# Computed mutational notes on a nanobody against a Microbacterium DUF1905 domain-containing protein

## Sequences and site

The target was a DUF1905 domain-containing protein from Microbacterium, and the binder was a nanobody.

Target sequence: MQIEFESAVTRWEKRVDDWFFATMPEEISLEIRELPAPQRGFGSLRVRARIGSSLWSTSIFFDGVAFVLPLKKAIRDAQGITEGDVVLVDLDIIDL

Starting nanobody sequence: QVQLQESGGGLVQAGGSLRLSCAASGSTSNIVATGWYRQAPGKLRELVAAIIYLGITMYADSVKGRFTISRDNAKNTVYLQMNSLKAEDTAVYYCNAQALIDGDLEHYWGQGTQVTVSS

Backbone model:
Amino acid sequence: MQIEFESAVTRWEKRVDDWFFATMPEEISLEIRELPAPQRGFGSLRVRARIGSSLWSTSIFFDGVAFVLPLKKAIRDAQGITEGDVVLVDLDIIDL
Amino acid sequence: QVQLQESGGGLVQAGGSLRLSCAASGSTSNIVATGWYRQAPGKLRELVAAIIYLGITMYADSVKGRFTISRDNAKNTVYLQMNSLKAEDTAVYYCNAQALIDGDLEHYWGQGTQVTVSS
């Protein structure tokens, strides 16, 4: 299943190495949660993600409201992404 | 590496209570979420309750108002208080933790603890 969305990048503060996420729209997230999928905890799903020229494999997980896509440092550095930036995300959801 | 140890399962009468514990050990600093799943014979494993790093809690509709998830960060332990137990709550209960390490999601499961609710 392929989807595309825009998201403002959010930050979860930690003691070391904060986490950064792009949030899938809530309506699409709730529809995806209703689909048959492998049980990997918190409805997590393996994806192939793309932002600009960067393409990588990761997982999305449900945070209680919507699915969130982790943005690892290598991708943020390659694309010049910081907290609050709006990114266009293409996901290929492999588990669906 | 994260290891999870469940405790507190057992046999209980309908209307009774149990408290499950999930103690995490090892590399616990990157745990992004901890929760409880349950699986009854012949059924799919289902989410019961979860607590996210920022403190957001989630509950299955079937347990809302009866079960409470909580966290003690000093002990790296998550609790599930199960009240007003019903026969339908009979299942093996599994602790699950997700760790997020440099954008990669790692999943850890406990071995499970049996909860049996008799009438």

Every effect on binding described here comes from a computational interface score, and the structures are models too; nothing was measured. Nanobody residues are numbered sequentially along the chain shown, not by an antibody numbering scheme.

The modelled site on the target combined a hydrophobic strand face (Trp12, Trp19, Phe21, Phe61 and Pro70) with more polar loops. Lys14 and Arg15 lay at one edge, Asp63 and Gly64 at another, and the loop from Gln39 to Ser44 presented Phe42 among polar neighbors. Arg33 and Lys72 added positive charge. In the starting model, the nanobody's CDR2 residues Ile52, Tyr53 and Leu54 met Trp12, its CDR3 residues Leu100 and Leu105 covered the strand face, and its Gln98 and His107 faced the Phe42 loop.

## The strand face, CDR3 and CDR2

The first step tested Leu105Ala in CDR3. Leu105 had packed against the target's Ser59 and Phe61. The mutation was disfavored by the calculation, and the starting design remained the best design so far. Ala105 kept only a slight contact with Ser59. Leu100 gained packing on Phe61, but this evidently did not make up the difference. The likely reason is the loss of hydrophobic side-chain volume over Phe61.

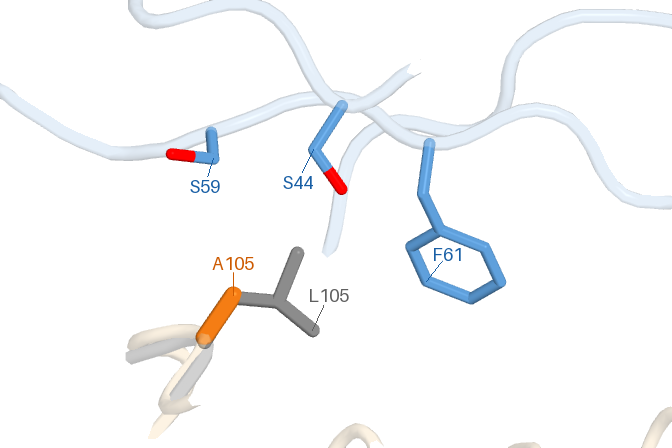
Leu105Ala near target residues Ser44, Ser59 and Phe61, with the old side chain in gray, the new one in orange and the target in blue. Here and below, any dashes link polar atoms that lie close in one sampled model; a bond that most other predictions lack is treated as absent in the text.

The next step combined Leu54Val + Asn96Gln + Asp102Gln. Leu54 had packed on the target's Trp12, Asn96 had lain lightly against Gly41 and Phe42, and Asp102 had made only slight contact with Lys72 and Lys73. The combination was predicted to bind worse than the best design so far and was not kept. Gln96 now packed on Phe42, but Val54 lost Trp12 and only grazed Asp63, while Gln102 stayed at the margin of Lys72. Less hydrophobic cover on Trp12 may have contributed, though the three mutations cannot be separated.

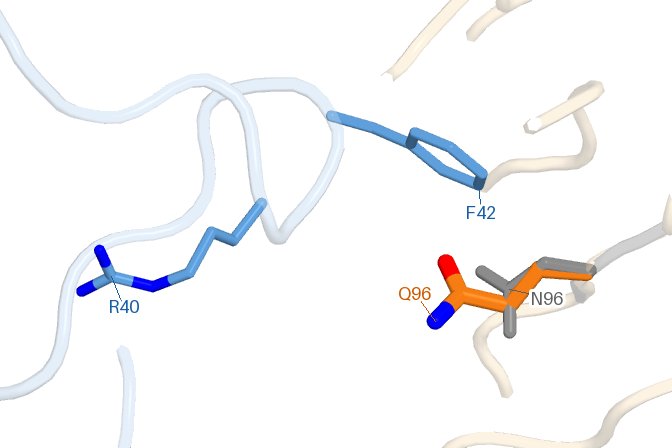
Asn96Gln near target residues Arg40 and Phe42, with the old binder laid onto the new pose.

Gly35Met + Ile52Pro + Tyr53Leu followed. Gly35 had only just reached the target's Phe42. Ile52 had packed on Trp12 and Asp63. Tyr53 had packed on Trp12, Lys14 and Trp19, with its side chain hydrogen-bonded to the backbone of Glu13. This set underperformed in silico, so the starting design was retained again. Met35 did pack on Phe42, and Leu53 still covered Trp12 and Trp19, but the hydrogen bond to Glu13 was gone and Pro52 made only slight contacts. Leucine can replace tyrosine's hydrophobic contact but not its polar group, which may explain part of the result; the shares of the three mutations remain unknown.

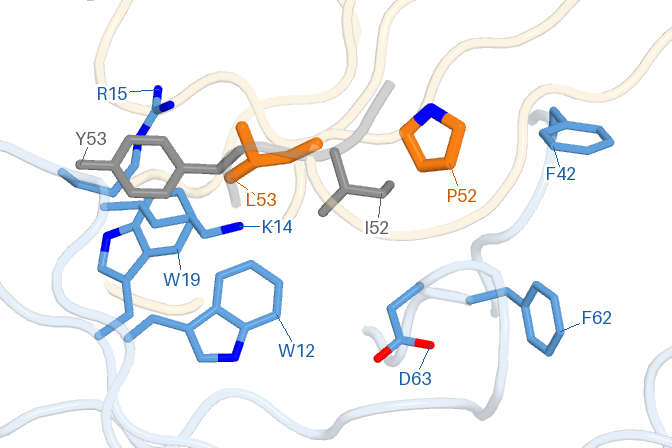
Tyr53Leu and Ile52Pro near target residues Trp12, Lys14, Arg15, Trp19, Phe42, Phe62 and Asp63.

## The Lys14 edge, the strand face and the Asp63 loop

Ser29Asp + Ala33Ile changed two CDR1 positions. Ser29 had barely met the target's Lys14, and Ala33 had packed on Phe42. The pair outperformed the best design so far in silico, and both mutations were carried forward. Asp29 formed a salt bridge with Lys14, along with a hydrogen bond from its own backbone, and Ile33 packed on Gly43 in a shifted pose. Opposite charges meeting at Lys14 offer a plausible reason, but the step does not separate Asp29 from Ile33.

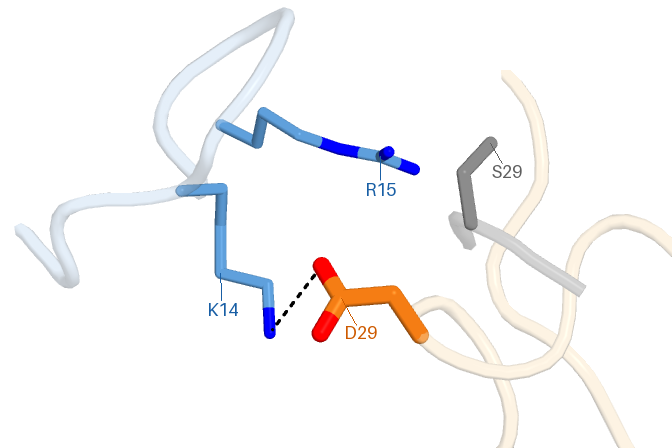
Ser29Asp near target residues Lys14 and Arg15.

On this new background, Leu105Val returned to the contact with Ser59 and Phe61. The mutation was expected to hurt binding, and Leu105 was kept. Val105 held on to Ser59 but lost Phe61, even though Ile33 now reached that phenylalanine. As with alanine, the shorter side chain probably left the hydrophobic surface less well covered.

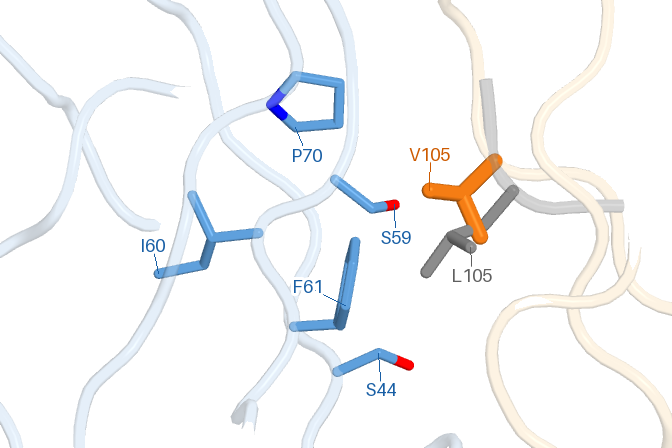
Leu105Val near target residues Ser44, Ser59, Ile60, Phe61 and Pro70.

Asp29Glu + Leu54Ile came next. Asp29 held the salt bridge to Lys14, while Leu54 packed on Asp63 and shared a backbone-to-backbone hydrogen bond with it. The calculation ranked the pair below the best design so far, which stayed unchanged. Glu29 lost the salt bridge and made only marginal contacts with Arg15, Val16 and Trp19; Ile54 packed on Asp63 and Gly64. Glutamate carries the same charge on a longer side chain, so the lost pairing with Lys14 is a reasonable suspect, although Leu54Ile may have played a part.

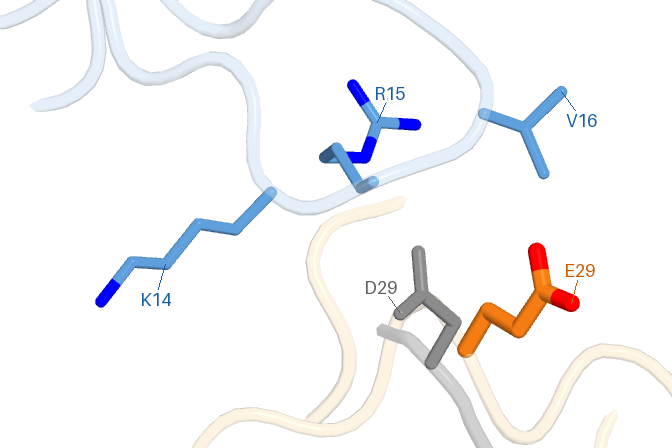
Asp29Glu near target residues Lys14, Arg15 and Val16.

Leu54Thr then tested that CDR2 position alone, starting from the same contacts with Asp63. The predicted effect was neutral, and Leu54 was retained. Thr54 hydrogen-bonded through its side chain to the Asp63 backbone, while the packing on Asp63 was lost. A polar contact may have roughly offset the lost packing.

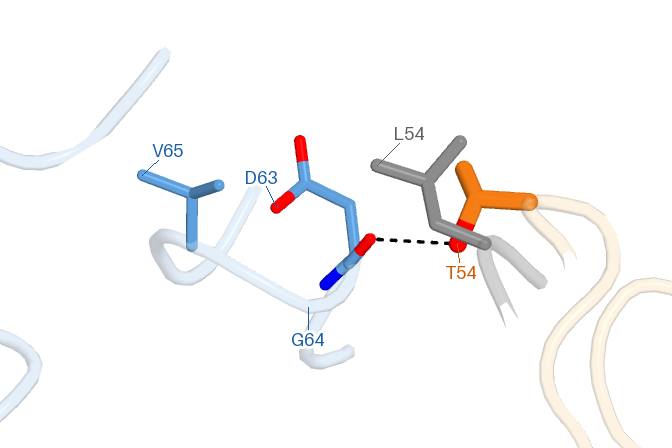
Leu54Thr near target residues Asp63, Gly64 and Val65.

## The Arg33 corner and the Asp63 loop

Met58Tyr altered the end of CDR2, where Met58 had packed on the target's Phe42. The mutation was favored by the calculation, and Tyr58 entered the best design so far. The new side chain packed on both Arg33 and Phe42 and hydrogen-bonded to Arg33. Tyrosine pairs an aromatic ring with a polar hydroxyl, which probably suits a site where a charged residue sits beside a hydrophobic one.

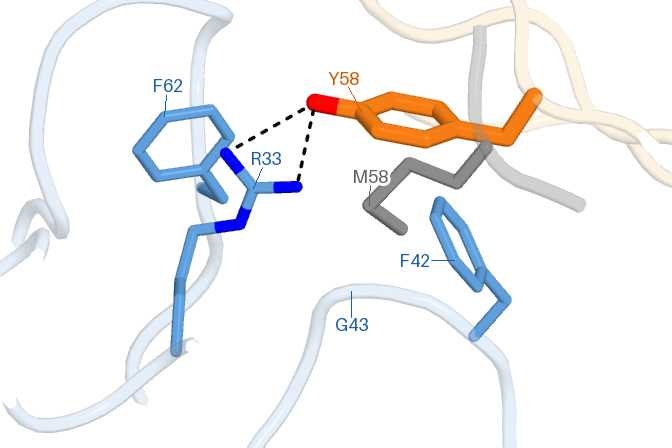
Met58Tyr near target residues Arg33, Phe42, Gly43 and Phe62.

Tyr58Leu tested the same position again, replacing the side chain that contacted Arg33 and Phe42. It was predicted to bind worse, so Tyr58 stayed. Leu58 kept only a faint contact with Arg33, and the hydrogen bond from Tyr37 to the Phe42 backbone also disappeared. Leucine has neither the ring nor the hydroxyl, in line with the previous step.

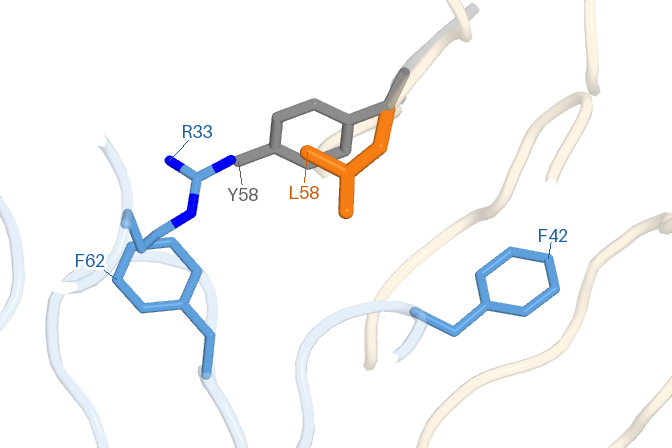
Tyr58Leu near target residues Arg33, Phe42 and Phe62.

Ile52Thr moved to the middle of CDR2. Ile52 had packed on Phe42, Phe62 and Gly64. The change was expected to help, and Thr52 was carried forward. Its side chain hydrogen-bonded to the Asp63 backbone and packed on Asp63, and Tyr53 gained packing on Trp19. A small polar side chain plausibly suits this loop better than a purely hydrophobic one.

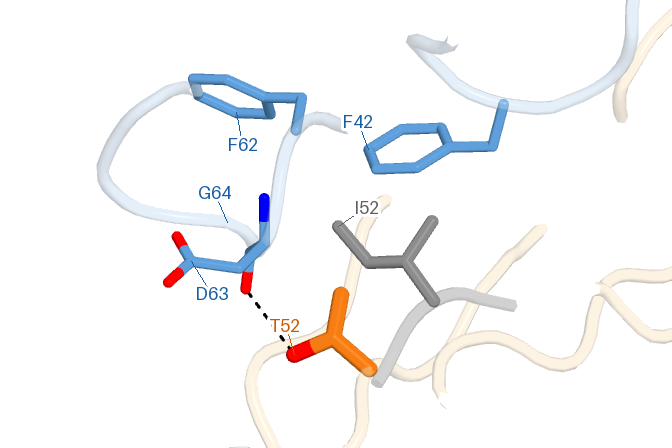
Ile52Thr near target residues Phe42, Phe62, Asp63 and Gly64.

Leu54Lys placed a positive charge where Leu54 had packed on Trp12 and Asp63. Taken alone, it was disfavored by the calculation, and Leu54 remained. Lys54 did form a salt bridge with Asp63, but its packing on Trp12 was lost, as was Tyr53's hydrogen bond to Asp63. The charge pairing may not have repaid those losses.

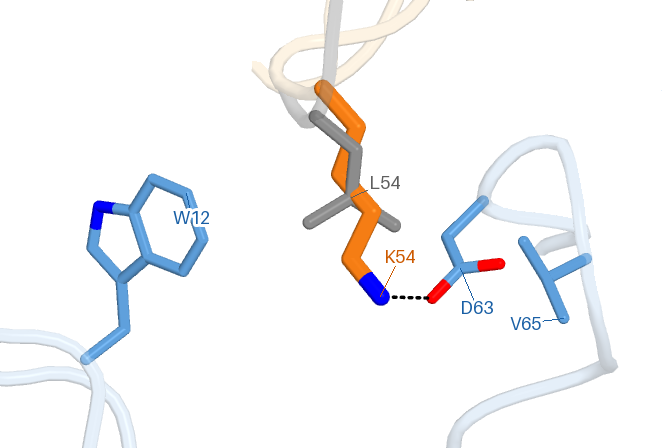
Leu54Lys near target residues Trp12, Asp63 and Val65.

## The Lys72 edge and the CDR3 core

Asp104Glu kept the negative charge at a CDR3 position where Asp104 formed a salt bridge with the target's Lys72. The calculation showed no meaningful change, and Asp104 was retained. Glu104 preserved the salt bridge and added a hydrogen bond to Thr58. Keeping the charge probably kept most of what this position offered.

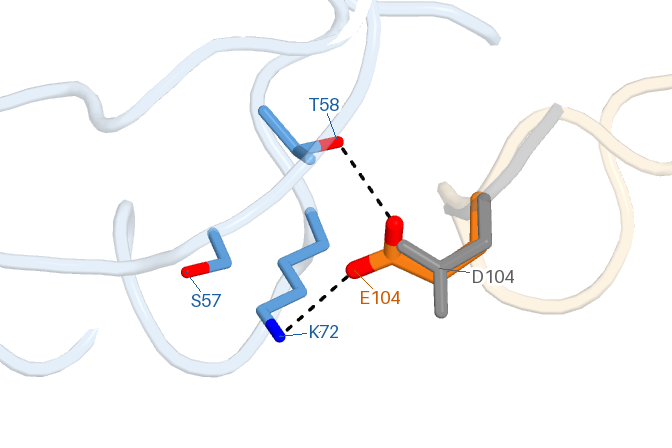
Asp104Glu near target residues Ser57, Thr58 and Lys72.

Leu100Phe enlarged a central CDR3 side chain that had packed on Trp19, Phe21, Phe61 and Pro70. It was predicted to bind far worse, and Leu100 was kept. Phe100 still met Trp19, Phe61 and Pro70 but lost Phe21, and Tyr53 lost its contacts with Trp19, Phe21 and Asp63. The bulkier ring probably fitted poorly among residues already packed together.

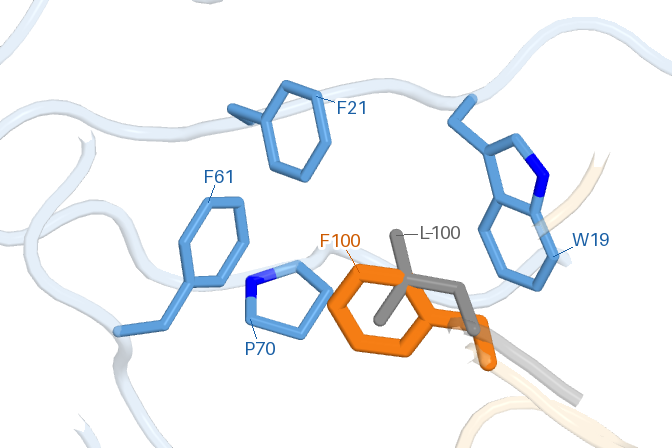
Leu100Phe near target residues Trp19, Phe21, Phe61 and Pro70.

## The Phe42 loop and the Trp12 face

Leu54Lys + His107Glu brought lysine back together with a CDR3 change. Leu54 had packed on Trp12 and Asp63; His107 had hydrogen-bonded to Ser44 and to the Arg40 backbone. The pair underperformed in silico against the best design so far and was dropped. Lys54 again gained the Asp63 salt bridge without Trp12, and Glu107 exchanged the old hydrogen bonds for one to the Gly41 backbone. The new polar contacts apparently did not compensate for those lost.

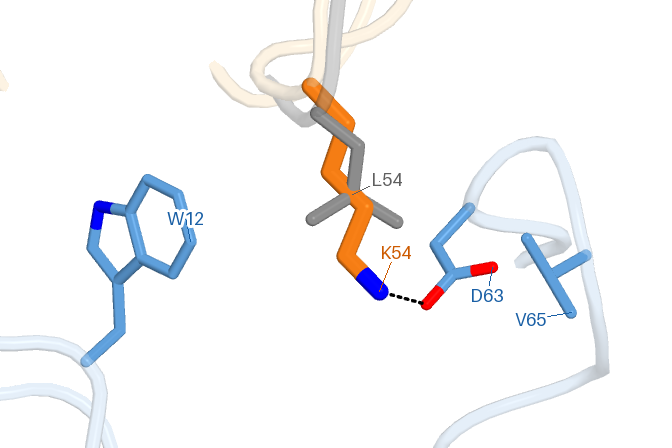
Leu54Lys, from the pair with His107Glu, near target residues Trp12, Asp63 and Val65.

Leu54Lys + Gln98Leu + His107Glu repeated that pair with one addition. Gln98 had hydrogen-bonded through its side chain to the Phe42 backbone. This trio was predicted to bind better than the best design so far, and all three mutations were carried forward. Leu98 packed on Gly41 and Phe42, Lys54 held both Trp12 and the Asp63 salt bridge, and Glu107 packed on Arg40. Because the pair without Gln98Leu had ranked worse, the leucine made the difference in this context, probably through hydrophobic contact with Phe42.

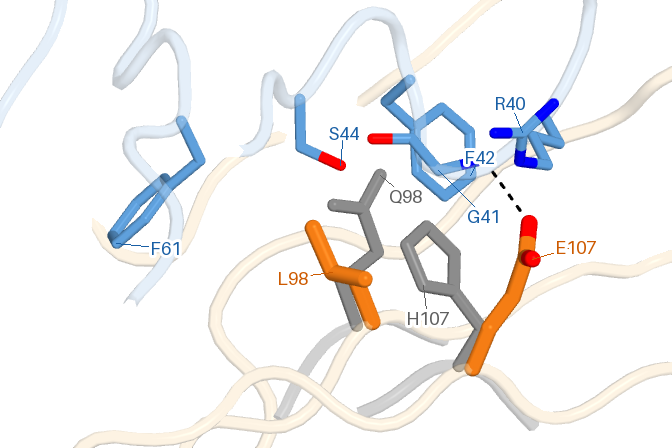
Gln98Leu and His107Glu near target residues Arg40, Gly41, Phe42, Ser44 and Phe61.

Tyr53Ser + Leu98Gly trimmed two contacts at once. Tyr53 had packed on Trp12, Trp19, Phe21, Phe61 and Asp63, and Leu98 on Gly41 and Phe42. The double mutation was expected to hurt binding severely, and neither change was kept. Ser53 barely reached Trp12 and Trp19, and Gly98 only brushed Phe42. Losing so much hydrophobic surface likely explains the drop, but its division between the two positions is unresolved.

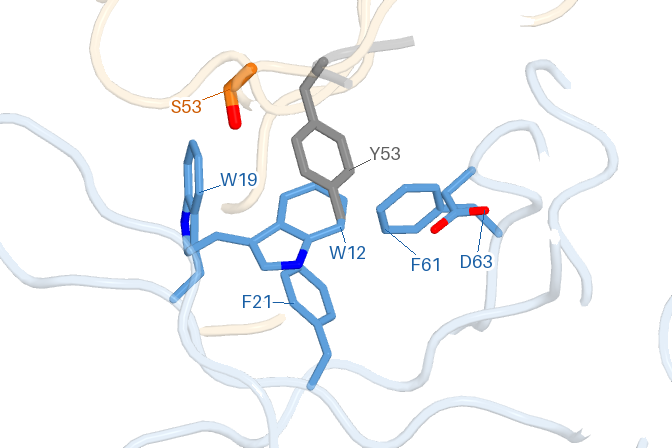
Tyr53Ser near target residues Trp12, Trp19, Phe21, Phe61 and Asp63.

## The complex as a whole

The overall best was therefore the design carrying Ser29Asp + Ala33Ile + Ile52Thr + Leu54Lys + Met58Tyr + Gln98Leu + His107Glu, predicted to bind far better than the starting design.

Best design sequence: QVQLQESGGGLVQAGGSLRLSCAASGSTDNIVITGWYRQAPGKLRELVAAITYKGITYYADSVKGRFTISRDNAKNTVYLQMNSLKAEDTAVYYCNALALIDGDLEEYWGQGTQVTVSS

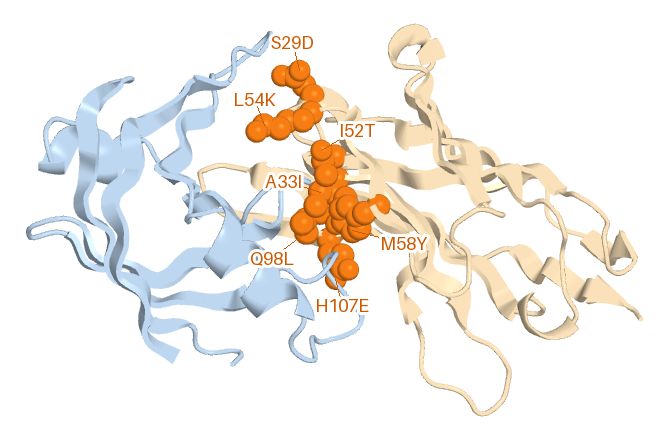
The whole complex, with the target in pale blue, the binder in pale orange and the side chains that differ from the start as orange spheres.

## What this target wants from a binder

The predictions favor a hydrophobic center with matched polar contacts around it. On the strand face, leucine was preferred at binder position 105 over both alanine and valine, and at position 100 over the bulkier phenylalanine. Tyr53 spanned Trp12, Trp19, Phe21 and Phe61; both replacements ranked worse, though always alongside other mutations.

At the edges, position 58 favored tyrosine over methionine and leucine, next to Arg33. Position 52 favored threonine over isoleucine beside Asp63, while proline there was tested only in a losing combination. Aspartate at position 29 suited Lys14, but its gain came together with Ile33, and glutamate's poorer result came together with Leu54Ile. At position 104, either acidic residue served equally well near Lys72.

Against Phe42, leucine at position 98 was favored when Lys54 and Glu107 were present. Those two remain less certain: Lys54 ranked worse alone and with Glu107, and Glu107 was never tested by itself.

The predictions advise against shortening the central hydrophobic side chains, crowding position 100, or adding a charge near Asp63 at the cost of contact with Trp12.